The starting design was a 123-residue nanobody, modelled against a GIY-YIG nuclease family protein from Bacteroidota.

Starting nanobody: QVQLQESGGGLVQAGGSLRLSCTASGRTSSTLAMGWFRQAPGKDREFVAAILLRIVITDNAGSVKGRFTISRDNAKNTVYLQMNSLKPEDTAVYYCAAGRRSTVYRVSEYDYWGQGTQVTVSS

Target, possibly one domain of the full protein: MNFYVYIIYSTSRNIFYTGISTNPIKRLQYHNNAKDGFTSHGRPWQLLWSTYIGSRSDAEALEKKIKNLSQQRKIHFMKKYHDGIYDAELFNSLKS

Structure prediction before any mutation:
């Protein structure tokens, strides 16, 4: 399986969401069409950071680590692993 | 300030193949996605395929799944649509689009458009 870990950002609520998917493009659309659940309240979402992992279990392990970070620590994480930054203009607007 | 130029359209028999190209020029550094849309006479422009440029992830409309493949040239600002097993219902003007967002399925999500290239599939 070809799993990615991704971080999406809510421009309306200024919050992050972390997930895994074999196709982040489809998963982002799912979040932006969601009518209930956590991500429905943060539409619209944009892809901020993503990395290819491979196995589901390794992707889940990284997802758990990222979810446990505060929002400031998520920004620190993305600075450290800057090759995963997808939307550099959006990211630069967020870091302090 | 992004200009898009499509090429590769034409007339082809059913079952045949074509490869469309789209070259982006201008201020391309903020472009995050590119896509192909098509418009048959009397119909709305519809999604065909898209690519997230920096992670090279793609998706296709269900009607072309398994037949069309979007790809990019890493050395150029060029995106391709490989169209195989063409059918008469694929006849349309094909448009390349580029966007500054990571959302890819709607016409409104793209900021820049090419002039289109005609694809005609004869039976």

All structures and binding effects described here were predicted by computation, and none was measured. Residues are numbered sequentially along each chain, without an antibody numbering scheme.

The nanobody sat across three patches. Its CDR1 residue Leu32 and CDR2 residues Leu52 to Ile55 gathered around Tyr86 in a target loop. Its Ile57, Thr58 and Asp59 in CDR2, with Thr103, Val104 and Tyr105 in CDR3, lined the mostly helical target stretch from Asn23 to Gln29. Its Arg101 and Ser102, also in CDR3, met a target strand at Gln46 and Leu47. Each mutant was made from, and compared with, the best design so far, called the incumbent.

The predicted affinity conferred by I57V+T58S exceeded that of the starting design. Val57, one carbon smaller than isoleucine, still lay against the target's Tyr4, Asn23, Pro24 and Ile25. Ser58 kept the hydrogen bond to target Asn23, which came from the binder's backbone and so did not need threonine's methyl group. These unchanged contacts did not explain the gain. Both edits were carried forward.

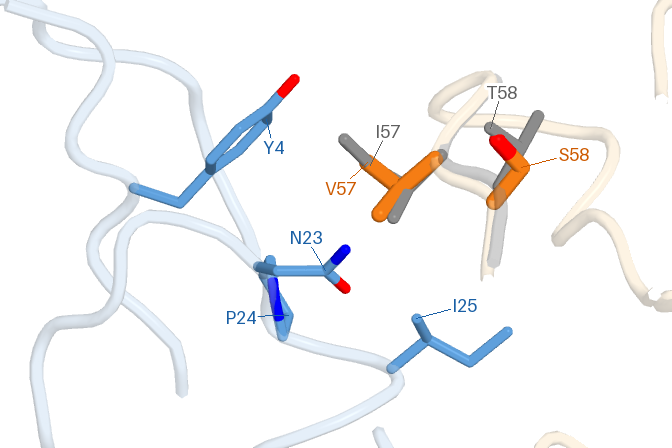
I57V+T58S beside target Tyr4, Asn23, Pro24 and Ile25, with old side chains gray, new ones orange and target residues blue. Here and below, any dashes link polar atoms that lie close in one sampled model; a bond that most other predictions lack is treated as absent in the text.

For the L52D+Y105E+R106K mutant, the computed strength of binding shrank sharply. Leu52 had touched the target's Ile25 and Tyr86, Tyr105 had rested on its Gln29, and Arg106 had grazed its Asn33. The mutant could not be placed reliably on the target. Burying a carboxylate between hydrophobic side chains is costly, making Asp52 a plausible but unproven cause.

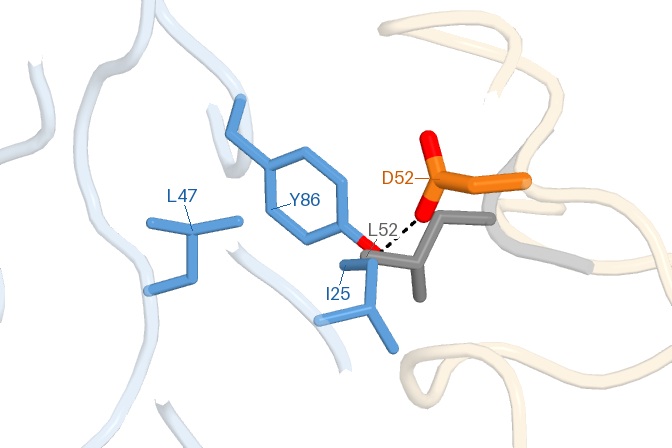
L52D near target Ile25, Leu47 and Tyr86.

Mutant T31V+V56P had higher predicted affinity than the incumbent. Position 31 in CDR1 made no lasting contact before or after, while position 56 in CDR2 went from no steady contact to brushing target Tyr4. Proline restricts the backbone and may have steadied CDR2 in a useful shape, though neither edit was tested alone. Both joined the incumbent.

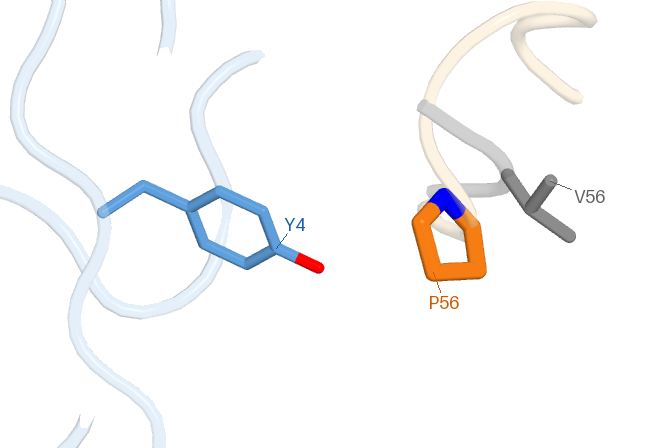
V56P beside target Tyr4.

Compared with the incumbent, I55V+V57H produced much looser modelled binding. Val55 still met target Tyr86, and His57 kept valine's contacts with target Tyr4, Pro24 and Ile25 while adding a hydrogen bond to target Ser50. A new hydrogen bond need not be a net gain: it may not have repaid the cost of putting a larger, polar ring in a hydrophobic spot. Shortening residue 55 may also have thinned its packing.

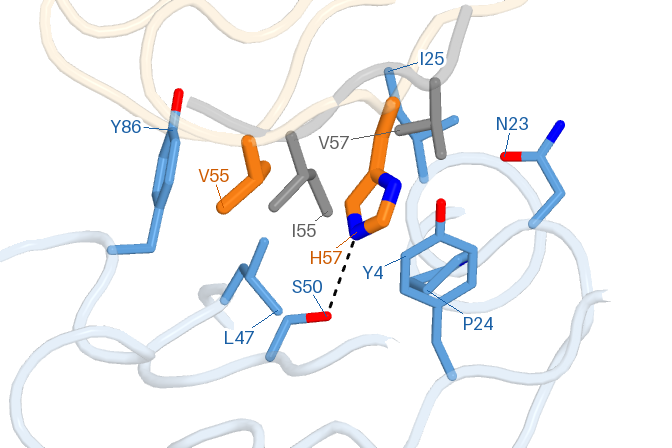
I55V+V57H among target residues including Tyr4, Pro24, Ile25, Ser50 and Tyr86.

There was reason to expect that L32Y+P56M+V57E made binding far weaker. No dependable bound arrangement emerged, so only the old contacts offered clues. The edits enlarged the leucine lying against target Tyr86 and Asp87, removed the proline, and put a charge where Val57 had met target Tyr4, Pro24 and Ile25. Like the histidine result, this was consistent with position 57 preferring a compact nonpolar residue.

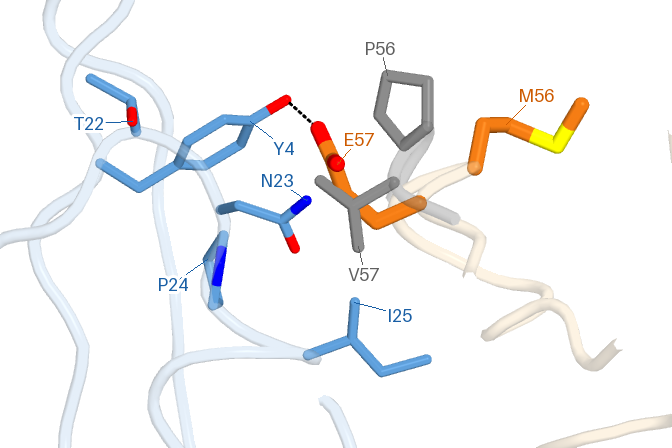
P56M+V57E near target Tyr4 and Thr22 to Ile25.

The L53M+D59Q mutant showed reduced predicted binding. Met53 preserved the backbone hydrogen bond to target Tyr86. Asp59 had formed a salt bridge with target Lys26; neutral Gln59 lost it, although it touched the target's Ile25 and Lys26 and hydrogen-bonded to its Asn23. Nearby, binder Tyr105 replaced Val104 against Ile25. The new contacts probably failed to make up for the charge pair.

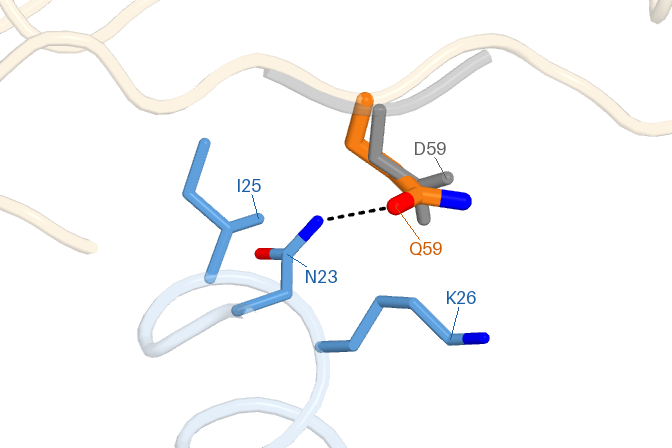
D59Q with target Asn23, Ile25 and Lys26.

The modelled affinity conferred by A50L+D59W+R101N trailed the incumbent's by a wide margin. Previously, Ala50 in CDR2 had just reached target Ile25, Asp59 had paired with target Lys26, and Arg101 had leaned on target Gln46. The mutant's position on the target was uncertain. Two bulkier residues may have crowded the helix, and tryptophan could not supply the lost charge.

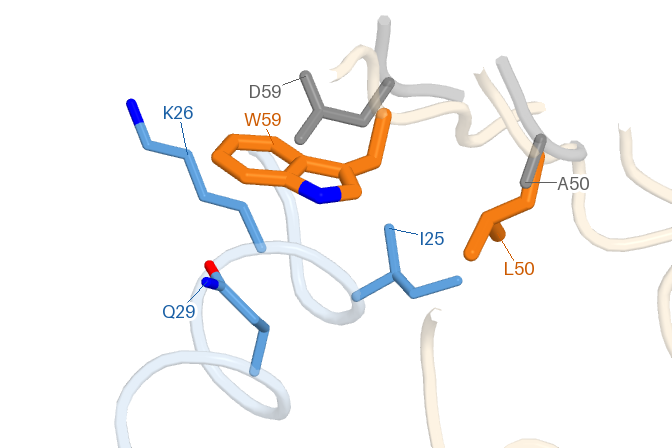
A50L+D59W near target Ile25, Lys26 and Gln29.

For S58D+D59T+R106L, the expected strength of binding fell steeply. Asp58 retained the backbone bond to target Asn23, but Thr59 touched target Ile25 and Lys26 without a salt bridge, and Leu106 gave up the faint contact with target Asn33. Target Tyr86 also lost its hydrogen bond with binder Leu53 and its contact with binder Ser102. Moving the negative charge one position along apparently could not substitute for Asp59.

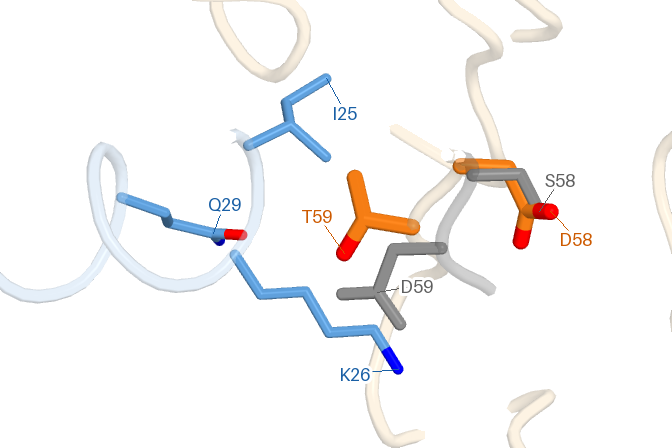
S58D+D59T with target Ile25, Lys26 and Gln29.

Mutant R101Q+S102N had much lower computed affinity than the incumbent. Ser102 had made two hydrogen bonds to target Gln46 and another to the backbone of target Leu47. Asn102 kept the Leu47 bond and the packing against target Leu47 and Tyr86, but lost both Gln46 bonds. Gln101 only skimmed Gln46, where arginine had packed. Serine's small size may have let CDR3 lie closer to this strand.

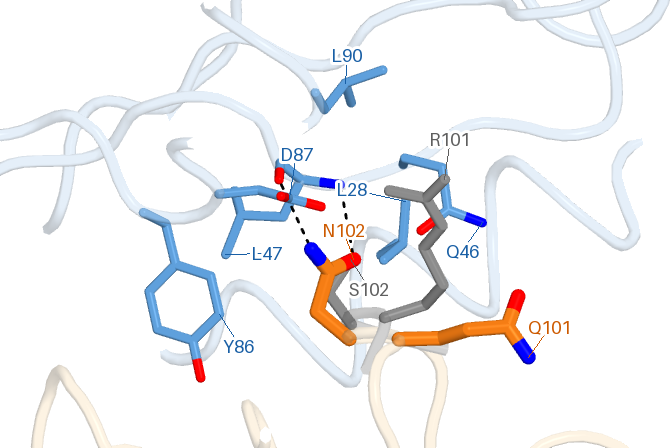
R101Q+S102N among target residues including Gln46, Leu47 and Tyr86.

Set against the incumbent, L53F+D59M produced far looser predicted binding. Phe53 maintained the backbone bond to target Tyr86. Met59 spread over target Ile25, Lys26 and Gln29 but could form no salt bridge, and binder Ser102 lost its backbone bond to target Gln46. Again, broader packing at 59 seemed a poor trade for charge, although the bulky phenylalanine may have contributed.

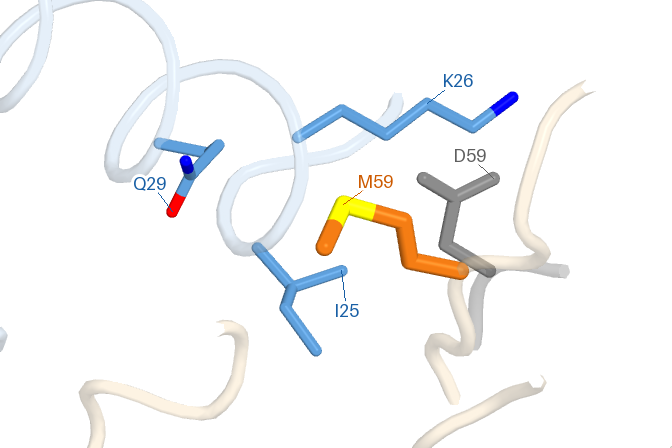
D59M beside target Ile25, Lys26 and Gln29.

There was reason to expect that I55L+R106T+E109D made binding stronger. Leu55 lay against target Tyr86, as isoleucine had. In CDR3, Thr106 dropped arginine's marginal contact with target Asn33, and position 109 had no steady contact in either form. Leucine branches farther from the backbone than isoleucine and may have fitted the ring better, but the contacts did not reveal which edit helped. All three entered the incumbent.

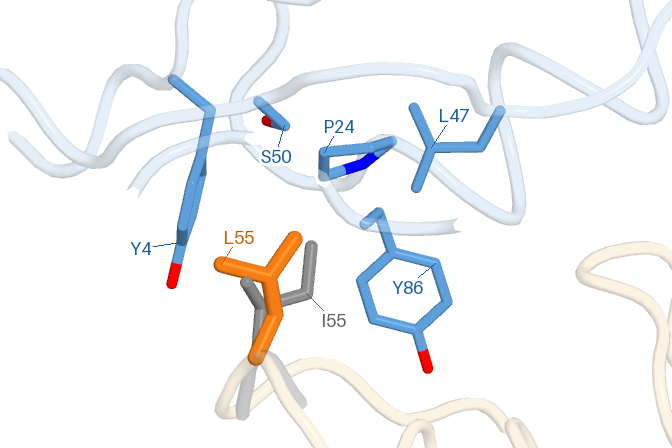
I55L with target Tyr4, Pro24, Leu47, Ser50 and Tyr86.

The Y105F+D111L mutant showed reduced binding in the model. Tyr105 had rested on target Gln29, and Phe105 additionally reached target Ile25 and Lys26. Position 111 in CDR3 made no steady contact either way, while binder Arg100 gained a salt bridge to target Glu89. These added contacts left the decline unexplained.

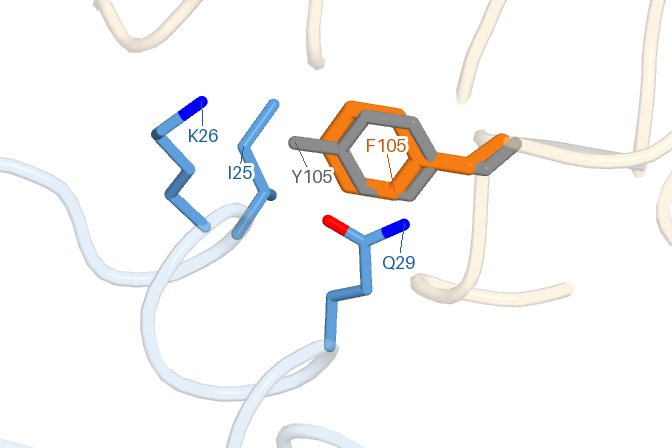
Y105F beside target Ile25, Lys26 and Gln29.

The predicted affinity conferred by P56W+R101E fell far short of the incumbent's. Trp56 lost proline's light touch on target Tyr4, Glu101 grazed target Gln46 just as Arg101 did in this incumbent, and binder Leu55 gained contact with target Ser50. Such small shifts hardly accounted for the loss. Removing proline's restraint or reversing the charge at 101 might have mattered more.

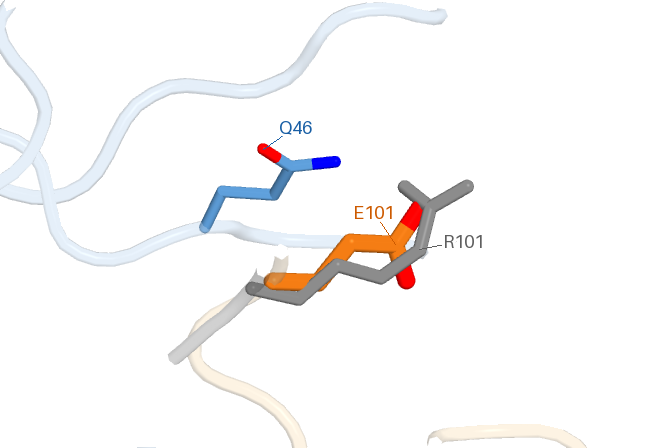
R101E next to target Gln46.

For L32R+L55I+Y105I, the modelled strength of binding dropped greatly. No trustworthy complex was obtained. Leu32 had made a backbone hydrogen bond to target Tyr86 and packed against both it and Asp87, while Leu55 had met the same tyrosine and Tyr105 had met target Gln29. Arginine near an aspartate can look attractive, but here it may have disturbed the nonpolar packing around the ring.

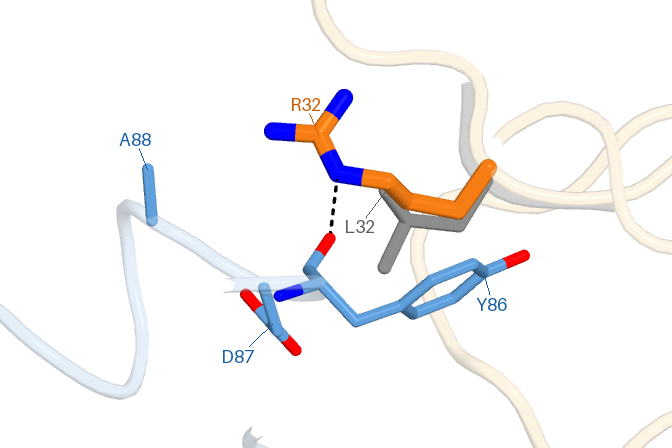
L32R near target Tyr86, Asp87 and Ala88.

Mutant D59E+R100Y+T103I had much lower predicted affinity than the incumbent. Glu59 kept the negative charge and touched target Ile25 and Lys26, yet the salt bridge disappeared, suggesting that side-chain length mattered too. Tyr100 lost arginine's slight contact with target Asp87. Where Thr103 had packed against target Leu28, Ile103 only brushed the target's Leu28, Asn32 and Trp45, so the loss could have had several sources.

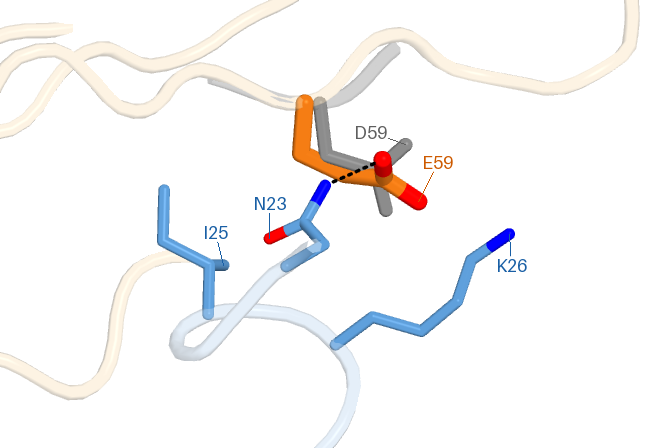
D59E with target Asn23, Ile25 and Lys26.

Relative to the incumbent, L55I+Y105F produced much looser computed binding. Ile55 still met target Tyr86, and Phe105 added target Ile25 to the existing Gln29 contact, so no lost contact explained the result. Phe105 had accompanied a smaller decline when Leu55 was present, hinting that leucine suited position 55 better, although that mutant also carried D111L.

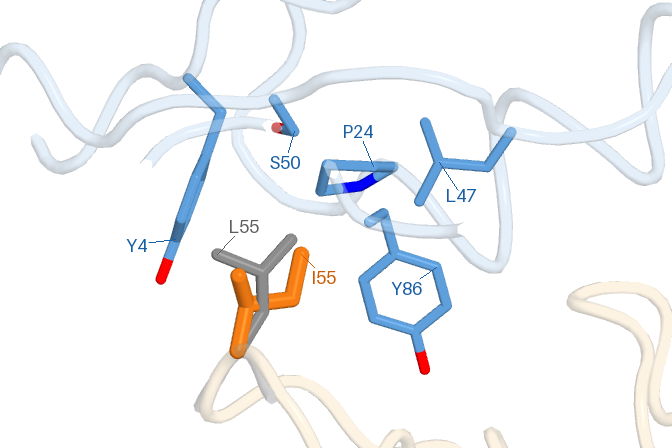
L55I with target Tyr4, Pro24, Leu47, Ser50 and Tyr86.

The best design overall was therefore the incumbent carrying T31V+I55L+V56P+I57V+T58S+R106T+E109D. It was predicted to bind far better than the starting nanobody, and its interface was modelled with confidence.

Final nanobody: QVQLQESGGGLVQAGGSLRLSCTASGRTSSVLAMGWFRQAPGKDREFVAAILLRLPVSDNAGSVKGRFTISRDNAKNTVYLQMNSLKPEDTAVYYCAAGRRSTVYTVSDYDYWGQGTQVTVSS

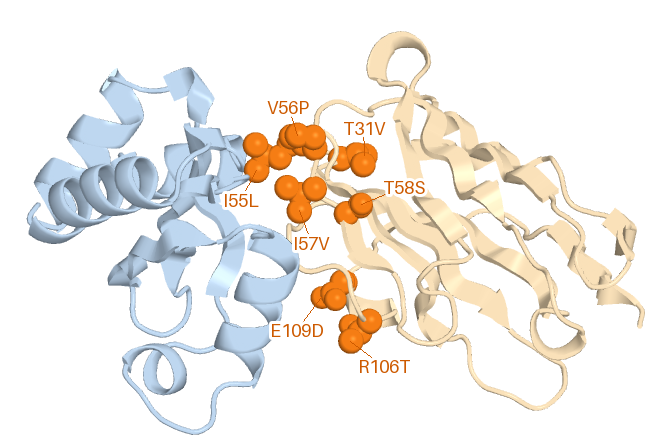
The final complex, with the target pale blue, the binder pale orange and side chains that differ from the start as orange spheres.

Against this target, the predictions favored a binder that surrounded target Tyr86 with leucines at 32, 52 and 55, supported by Arg54 and by backbone hydrogen bonds from 32 and 53. At the helix, they favored compact, nonpolar Val57 against target Pro24, Ile25 and neighboring Tyr4, a backbone bond from Ser58 to target Asn23, and short, acidic Asp59 paired with target Lys26. Binder Thr103, Val104 and Tyr105 covered target Leu28, Ile25 and Gln29 respectively. Small, polar Ser102 held the target strand at Leu47, and Pro56 may have helped to shape CDR2.

The predictions disfavored every mutant that replaced Asp59, even with glutamate, or replaced Tyr105 or Arg101. They also disfavored those that put charge at 32, 52 or 57, placed histidine at 57, removed Pro56 or enlarged Ser102. Because the edits always came in groups, each of these preferences remained an inference. Overall, predicted binding improved with modest edits that preserved the main contacts, and extra contacts alone were a poor guide.